# Designing a minibinder against HypA

The starting design is an 83-residue minibinder that rests mainly its second and third helices against strands and a loop of the archaeal hydrogenase maturation factor HypA.

Target: MHDAVIAKSILRDLEQYGSIKKAYLEIGELFGIEPDHLLEHLKEVSDIEFDVVQSKSEVICKDCKFKGQANITMRMHDFVLYDCPKCGSSVEVIKGDKIIIVKVEK

Starting binder: GKLRLKFDFRKLKRILGKPSEKVKQFLNYLKQKQQEQEENEDELISEEEFEEILEGARELMKKEGYSDEVIEEFLKQIREAVQ

A model of the two together, with the target as the first chain:
Amino acid sequence: MHDAVIAKSILRDLEQYGSIKKAYLEIGELFGIEPDHLLEHLKEVSDIEFDVVQSKSEVICKDCKFKGQANITMRMHDFVLYDCPKCGSSVEVIKGDKIIIVKVEK
Amino acid sequence: GKLRLKFDFRKLKRILGKPSEKVKQFLNYLKQKQQEQEENEDELISEEEFEEILEGARELMKKEGYSDEVIEEFLKQIREAVQ
Repeated sequence: MHDAVIAKSILRDLEQYGSIKKAYLEIGELFGIEPDHLLEHLKEVSDIEFDVVQSKSEVICKDCKFKGQANITMRMHDFVLYDCPKCGSSVEVIKGDKIIIVKVEK
Repeated sequence: GKLRLKFDFRKLKRILGKPSEKVKQFLNYLKQKQQEQEENEDELISEEEFEEILEGARELMKKEGYSDEVIEEFLKQIREAVQ
């Protein structure tokens, strides 16, 4: 499953912090993994406590110059489609398409 | 997961004609799912995930203006692609 691969990748990235008790993650809404599903996988493979929040996107449309939150047109647990909420054209993502480790607690 | 994906992308593309960028992105998603299984023997998908793929395809194709006949042919090819 794609979710399990992402969970293992997060745990690998967390190794740089040593032994930790809790990690705070931010999942961009345009990243194709639902927070609850990721959290389920993380709990299956780690004793670390996770706080996971979803963040809003920011995009720019070249066609109509809109700047703001993307229009999400379809979401599956590991796939998302989005466009410009003003004109429906493809957009360039400024933020909201990544998972970020916000902080950790030892 | 219990299902192995073996999509026939030549047939899928033929059914779709000239797909929009959103439909192309969905085809790329299907390709990525299949490649992940080929690279990782433990990456089989569940029946629930497969049904999500079918419903996602249906919703997307309706939004993109495909007829019900074409949508059902596409979904038939997707269903035939699993073991």

Binder F26, Y29 and L60 lie against a hydrophobic patch of target M74, M76, F79 and L81. Around it, binder K22 and K33 form salt bridges with target D83 and D78, respectively, while binder E43 reaches target M1.

All structures and outcomes here come from computer predictions, with no confirmation by experiment. Each mutant is made from, and compared with, the running best. Residues belong to the binder unless marked as the target's.

## Q25->I / D42->Y / G56->W

What happens with three more hydrophobic side chains? Predicted affinity is lower, and the mutant has no reliable placement. Q25 originally lies against target L81, and D42 has no steady partner. G56 grazes target M74 and M76, so tryptophan may crowd that spot.

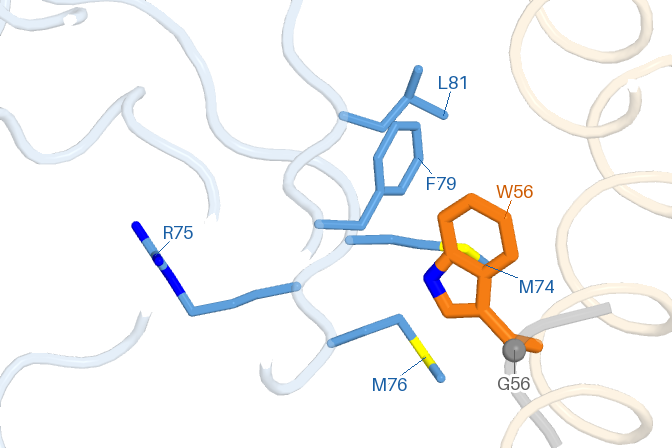
G56->W near target M74, M76 and F79, with the old side chain gray, the new one orange and target residues blue. The close-ups each come from a single predicted structure, whose polar contacts are dashed; the text counts only contacts that most of the models share.

## F26->I / E49->M / G56->S

How does this trio in helices 2 and 3 fare? It lowers predicted affinity and leaves the binding geometry uncertain. Methionine removes a negative charge near target D78, but isoleucine replaces the ring resting on target M74 and F79, possibly the greater cost.

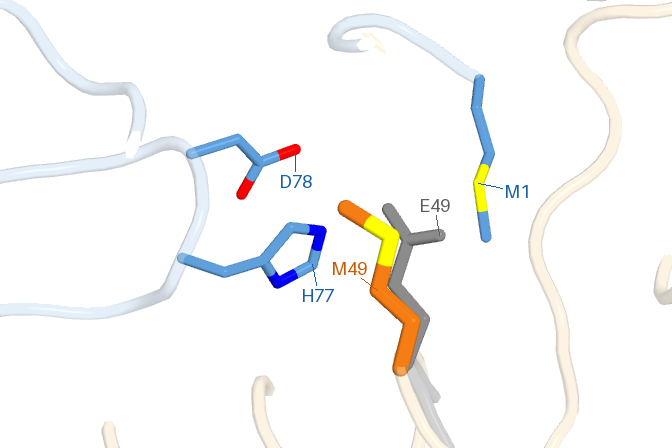
E49->M, overlaid on the earlier pose, near target M1, H77 and D78.

## E43->M / E49->D / K63->E

What does rearranging these charges do? Predicted affinity is far lower, with no dependable pose. E43 and K63 hydrogen-bond to the backbone of target M1 and T73, respectively, and their replacements may preserve neither bond. D49 keeps the charge that sat near target D78.

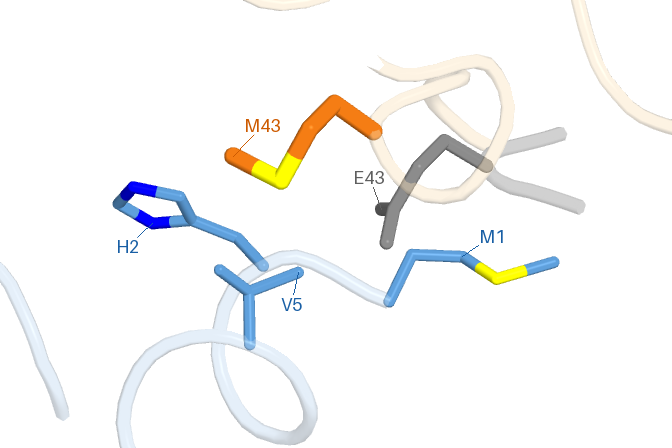
E43->M near target M1, H2 and V5.

## K22->H / E36->Q / E52->W

How do these changes to charged helix residues turn out? The mutant has lower predicted affinity and cannot be placed with confidence. It gives up the lysine paired with target D83 and the glutamates bonded to target H2 and H77, and any of these losses could matter.

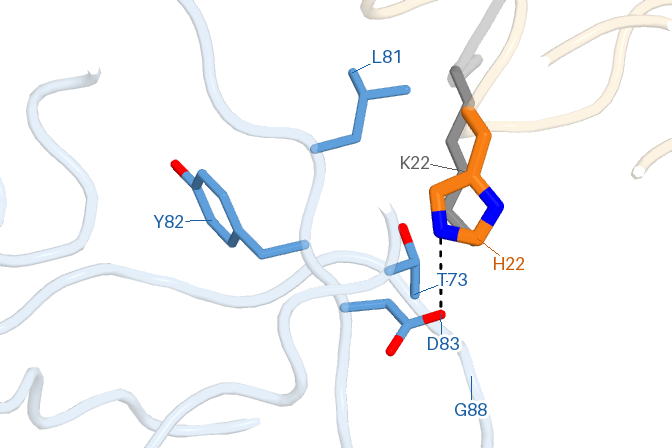
K22->H near target L81, Y82 and D83.

## E21->F / Q32->R / D68->E

What follows from changing two sites in helix 2 and one in helix 4? Predicted affinity is higher, making this the running best. None of the old residues had a steady target contact. F21 now rests on target S89 and S90, while R32 lies against target H2 and engages target D78 through a salt bridge and a backbone hydrogen bond. E68 stays unengaged, so the other two probably supply the gain.

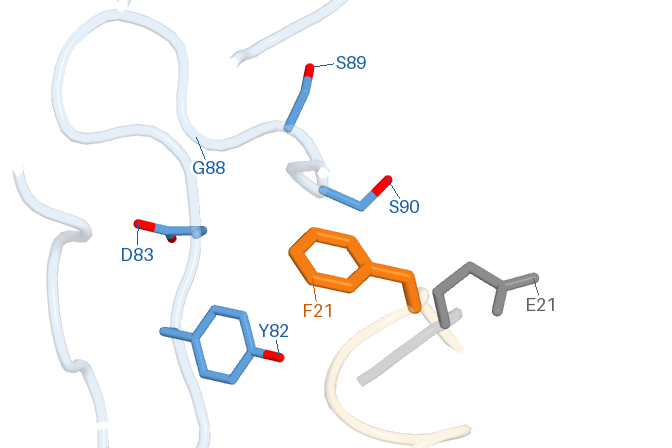
E21->F near target G88, S89 and S90.

## E43->A

What does trimming this loop residue do? Predicted affinity is lower. Alanine loses the hydrogen bond to target M1 and only brushes target M1 and V5. D42 gains a salt bridge with target K8, but F21, K22 and F26 each lose some packing, suggesting a shift across the interface.

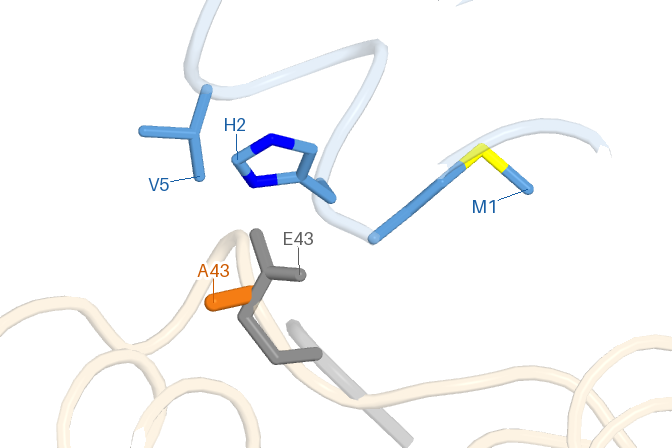
E43->A near target M1, H2 and V5.

## E36->V / D42->E / E43->T

How does the binder respond to these changes in helix 2 and the following loop? Its predicted affinity is lower. V36 cannot keep the hydrogen bond to target H2, T43 leans on target H2 instead of bonding to target M1, and E42 finds no partner. R32 and K63 also lose bonds to the target backbone.

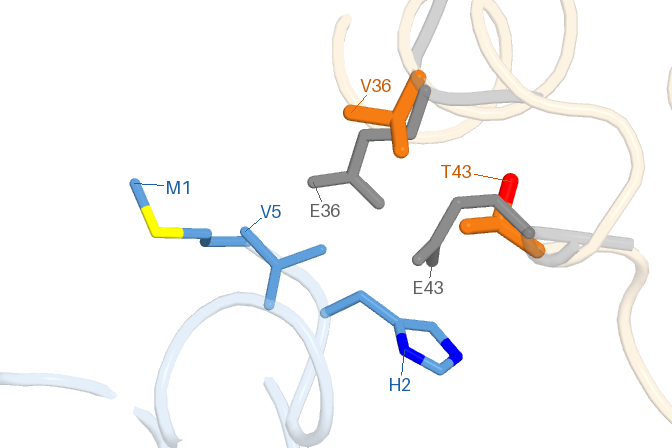
E43->T and E36->V near target M1, H2 and V5.

## F26->M / E43->V / E52->V

What if all three positions become aliphatic? The result is much lower predicted affinity and an unresolved pose. The ring on target M74 and F79 is gone, and valine side chains cannot reproduce the glutamates' hydrogen bonds to target M1 and H77.

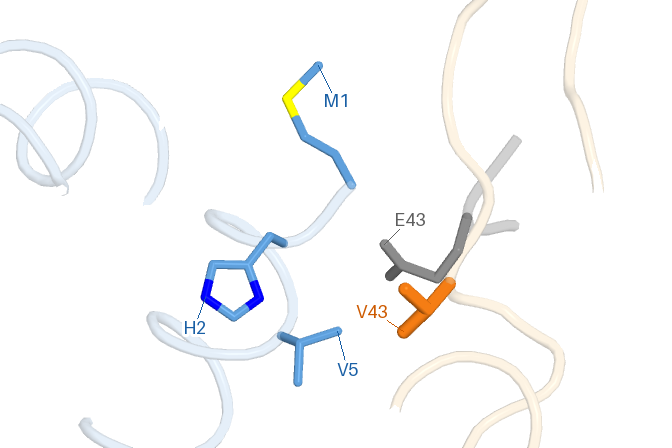
E43->V near target M1, H2 and V5.

## K33->R

What does exchanging one positive residue for another do? Predicted affinity is far lower. The salt bridge to target D78 survives, so charge does not explain it. F26 shifts from target M74 to M76, Y29 leaves target M76, and E43 bonds to target H2 instead of M1. The bulkier arginine may unsettle the fit.

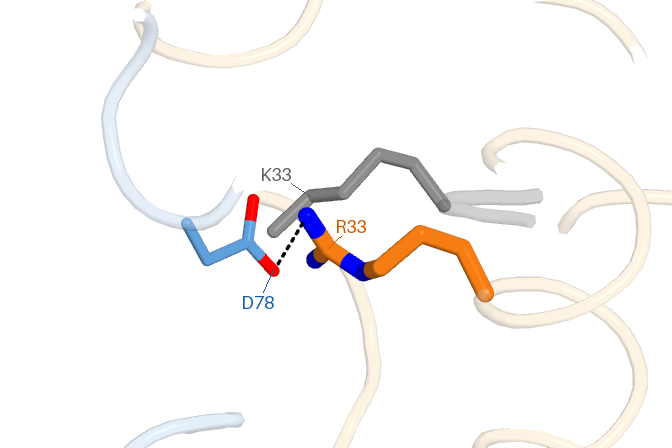
K33->R beside target D78.

## E43->K

How does a charge reversal in the loop fare? It gives lower predicted affinity. K43 lies against target H2 without the old hydrogen bond to target M1, and E36 loses its bond to target H2. A positive charge may sit poorly near the target's amino terminus.

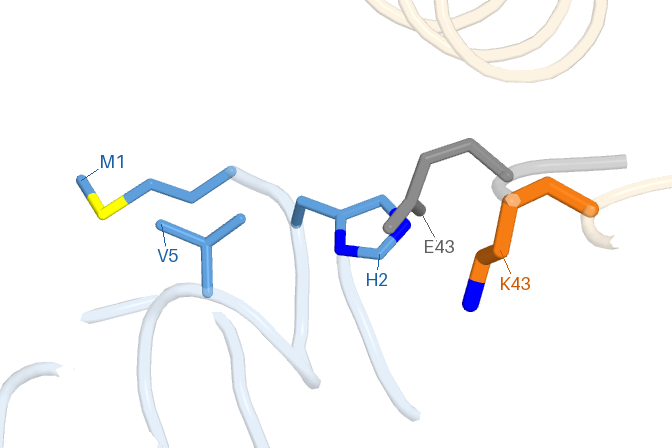
E43->K near target M1, H2 and V5.

## Y29->F / E36->Q / E52->R

What comes of removing a hydroxyl and two acids? Predicted affinity is much lower, and no trustworthy arrangement emerges. Phenylalanine cannot make Y29's hydrogen bond to target D78, but the partners of target H2 and H77 change too, so the hydroxyl's share is unknown.

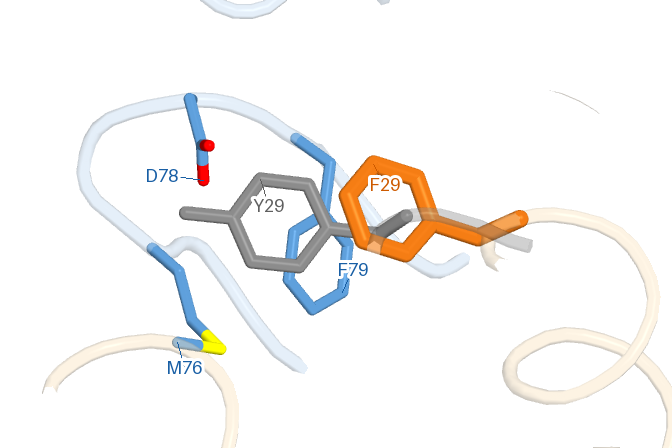
Y29->F near target M76, D78 and F79.

## Q25->A

What does a smaller side chain do here in helix 2? Predicted affinity is higher, and the mutant becomes the running best. Glutamine lay against target L81, whereas alanine meets target F79. A methyl group may let the helix settle more comfortably on this hydrophobic surface. E36 meanwhile trades its bond to target H2 for contact with target M1.

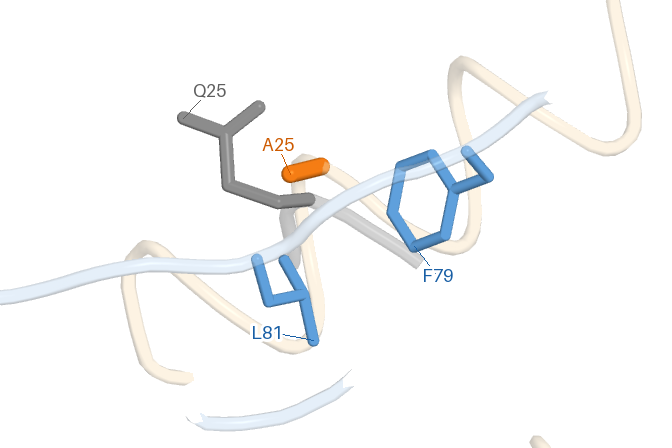
Q25->A near target F79 and L81.

## P19->A / D42->E / V70->A

What is the effect of two loop mutations and one in helix 4? They yield higher predicted affinity and are carried forward. None of these positions holds a steady target contact before or after. E36 regains its bond to target H2, but the contacts offer no clear explanation.

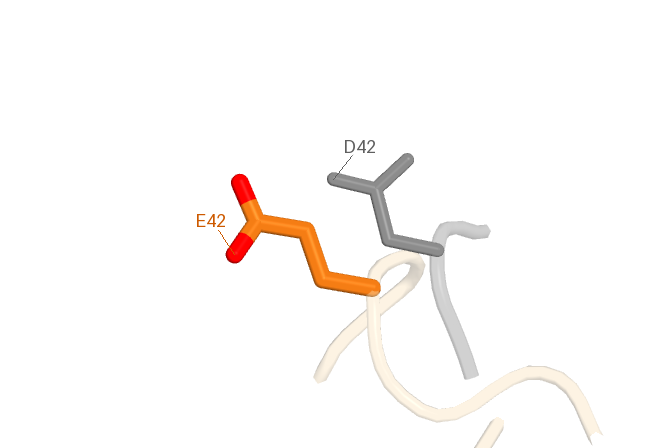
D42->E, with no target residue close enough to draw.

## Y29->R / E43->R / L60->F

How do two arginines and a new ring fare? Predicted affinity is far lower, with the binder's position left in doubt. Arginine might pair with target D78, but it replaces Y29's ring on target M76 and F79. The contacts of E43 with target M1 and L60 with target L81 are also at stake.

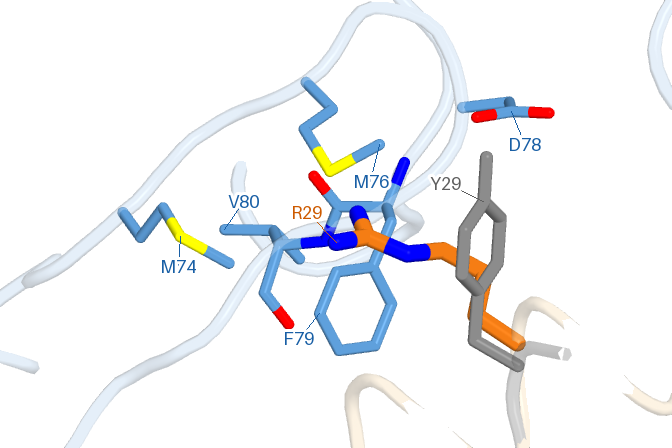
Y29->R, overlaid on the earlier pose, near target M76, D78 and F79.

## K22->H / R32->Y / E49->V

What happens when these three charges are removed? Predicted affinity is lower. H22 exchanges the salt bridge to target D83 for a hydrogen bond. Y32 merely grazes target H2 and drops arginine's bonds to target H2 and D78. V49 removes a repulsion with target D78 but loses the hydrogen bond to target H77.

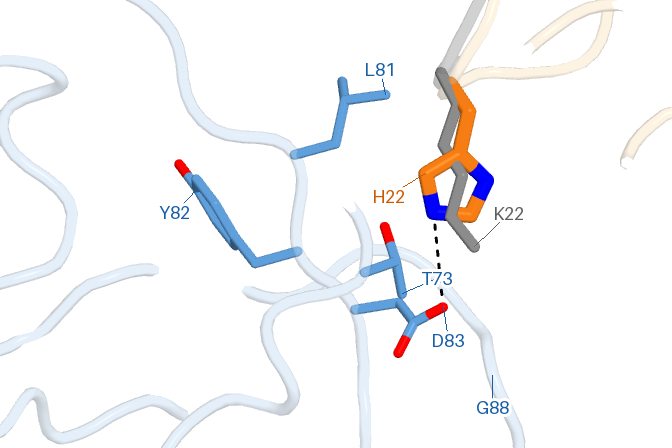
K22->H near target L81, Y82 and D83.

## F26->N / L44->I / I53->P

How does this combination turn out? Its predicted affinity is much lower, and its pose is unreliable. Polar asparagine is a poor substitute for the ring on target M74 and F79, and proline may distort helix 3 near target M76. L44 had only skimmed target M1.

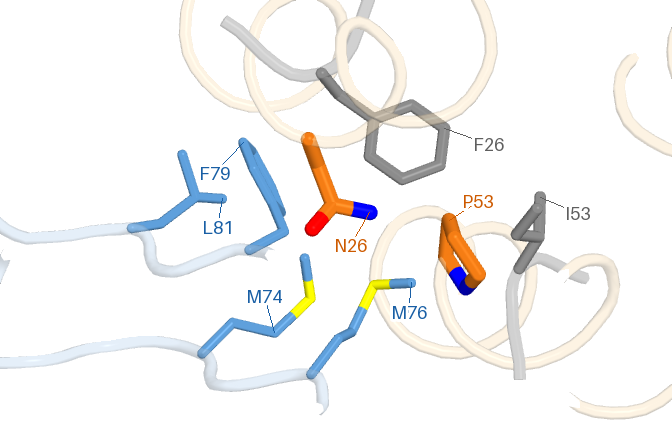
F26->N and I53->P, overlaid on the earlier pose, near target M74, M76 and F79.

## N40->Y / E43->A / E69->K

What do these changes in the loop and helix 4 bring? Predicted affinity is higher, giving a new running best. Y40 reaches target V5, which asparagine did not, while K69 has no steady partner. A43 and E42 both hydrogen-bond to target M1, backbone to backbone, and E42 rests on target A4. E43->A alone lowered predicted affinity earlier, so its effect appears to depend on the surrounding sequence.

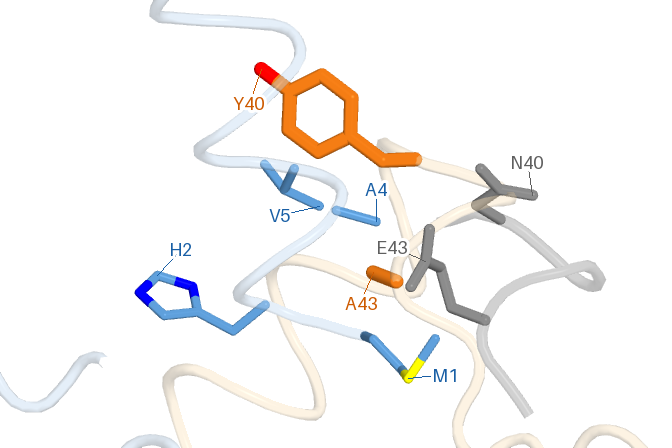
E43->A and N40->Y near target M1, A4 and V5.

## Y29->M

What does a flexible side chain do in place of this ring? Predicted affinity is far lower. M29 keeps contact with target F79 but loses target M76 and D78, including the hydrogen bond. R32 also lets go of target H2. Tyrosine seems to suit this site by serving hydrophobic and polar neighbors at once.

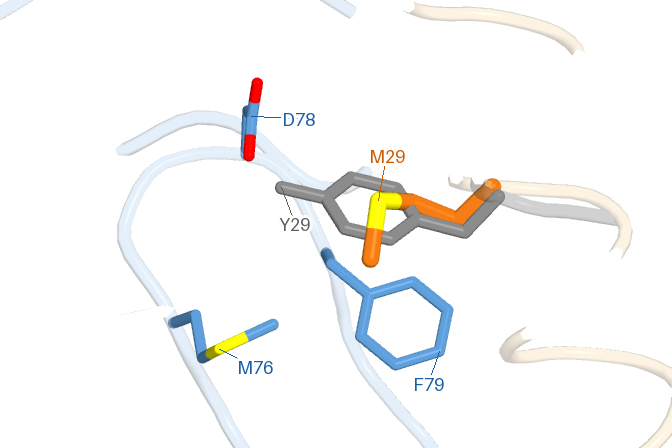
Y29->M near target M76, D78 and F79.

## K22->N / A25->R / G56->R

How does an asparagine fare alongside two arginines? This mutant has much lower predicted affinity. N22 loses the salt bridge to target D83. R25 lies on target F79, L81 and Y82 and bonds to the backbone of target V80, while R56 meets target M74 and M76. F26 loses target F79, suggesting that the long, charged side chains displace better packing.

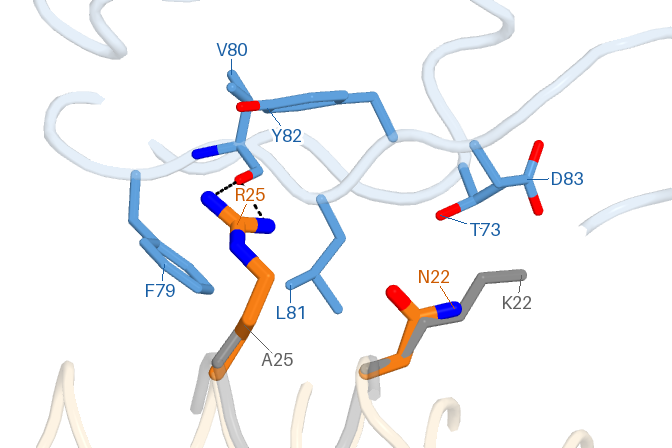
K22->N and A25->R near target F79, L81, Y82 and D83.

## What HypA wants from a binder

The best design combines E21->F / Q32->R / D68->E, Q25->A, P19->A / D42->E / V70->A and N40->Y / E43->A / E69->K. Its interface is modelled with confidence, and its predicted affinity is far higher than the starting design's.

Final binder: GKLRLKFDFRKLKRILGKASFKVKAFLNYLKRKQQEQEEYEEALISEEEFEEILEGARELMKKEGYSEKAIEEFLKQIREAVQ

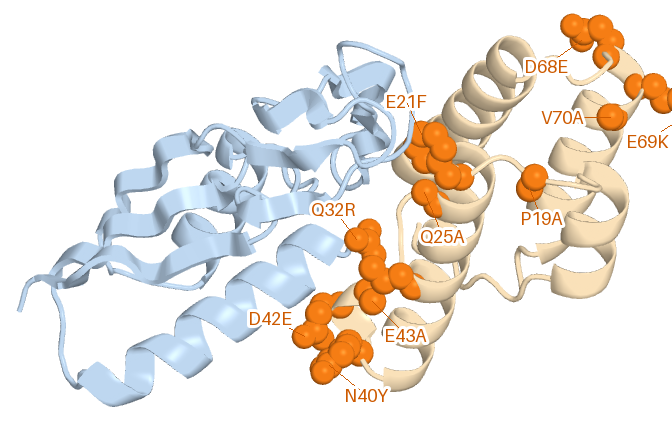
The final complex, with the target pale blue, the binder pale orange and side chains that differ from the start as orange spheres.

The predictions favor covering the target's hydrophobic patch with aromatic F26 and Y29 and aliphatic L60, with small residues at 25 and 56. The evidence is most direct for tyrosine at 29 and alanine at 25, each tested by a single mutation.

Around the patch, they favor positive side chains facing the target's acids: K22 for target D83, and R32 and K33 for target D78. E36, E49, E52 and K63 supply hydrogen bonds to target H2, H77 and T73. At the edges, rings at 21 and 40 cover target S89, S90 and V5, while loop residues 42 to 44 bond through their backbone to target M1 and E42 pairs with target K8.

The models argue against arginine at 33, losing the ring at 29, and trimming or reversing the charge of E43 in isolation. Bulk at 25 or 56, replacing F26 and proline in helix 3 also look unfavorable, although these were tried only alongside other mutations.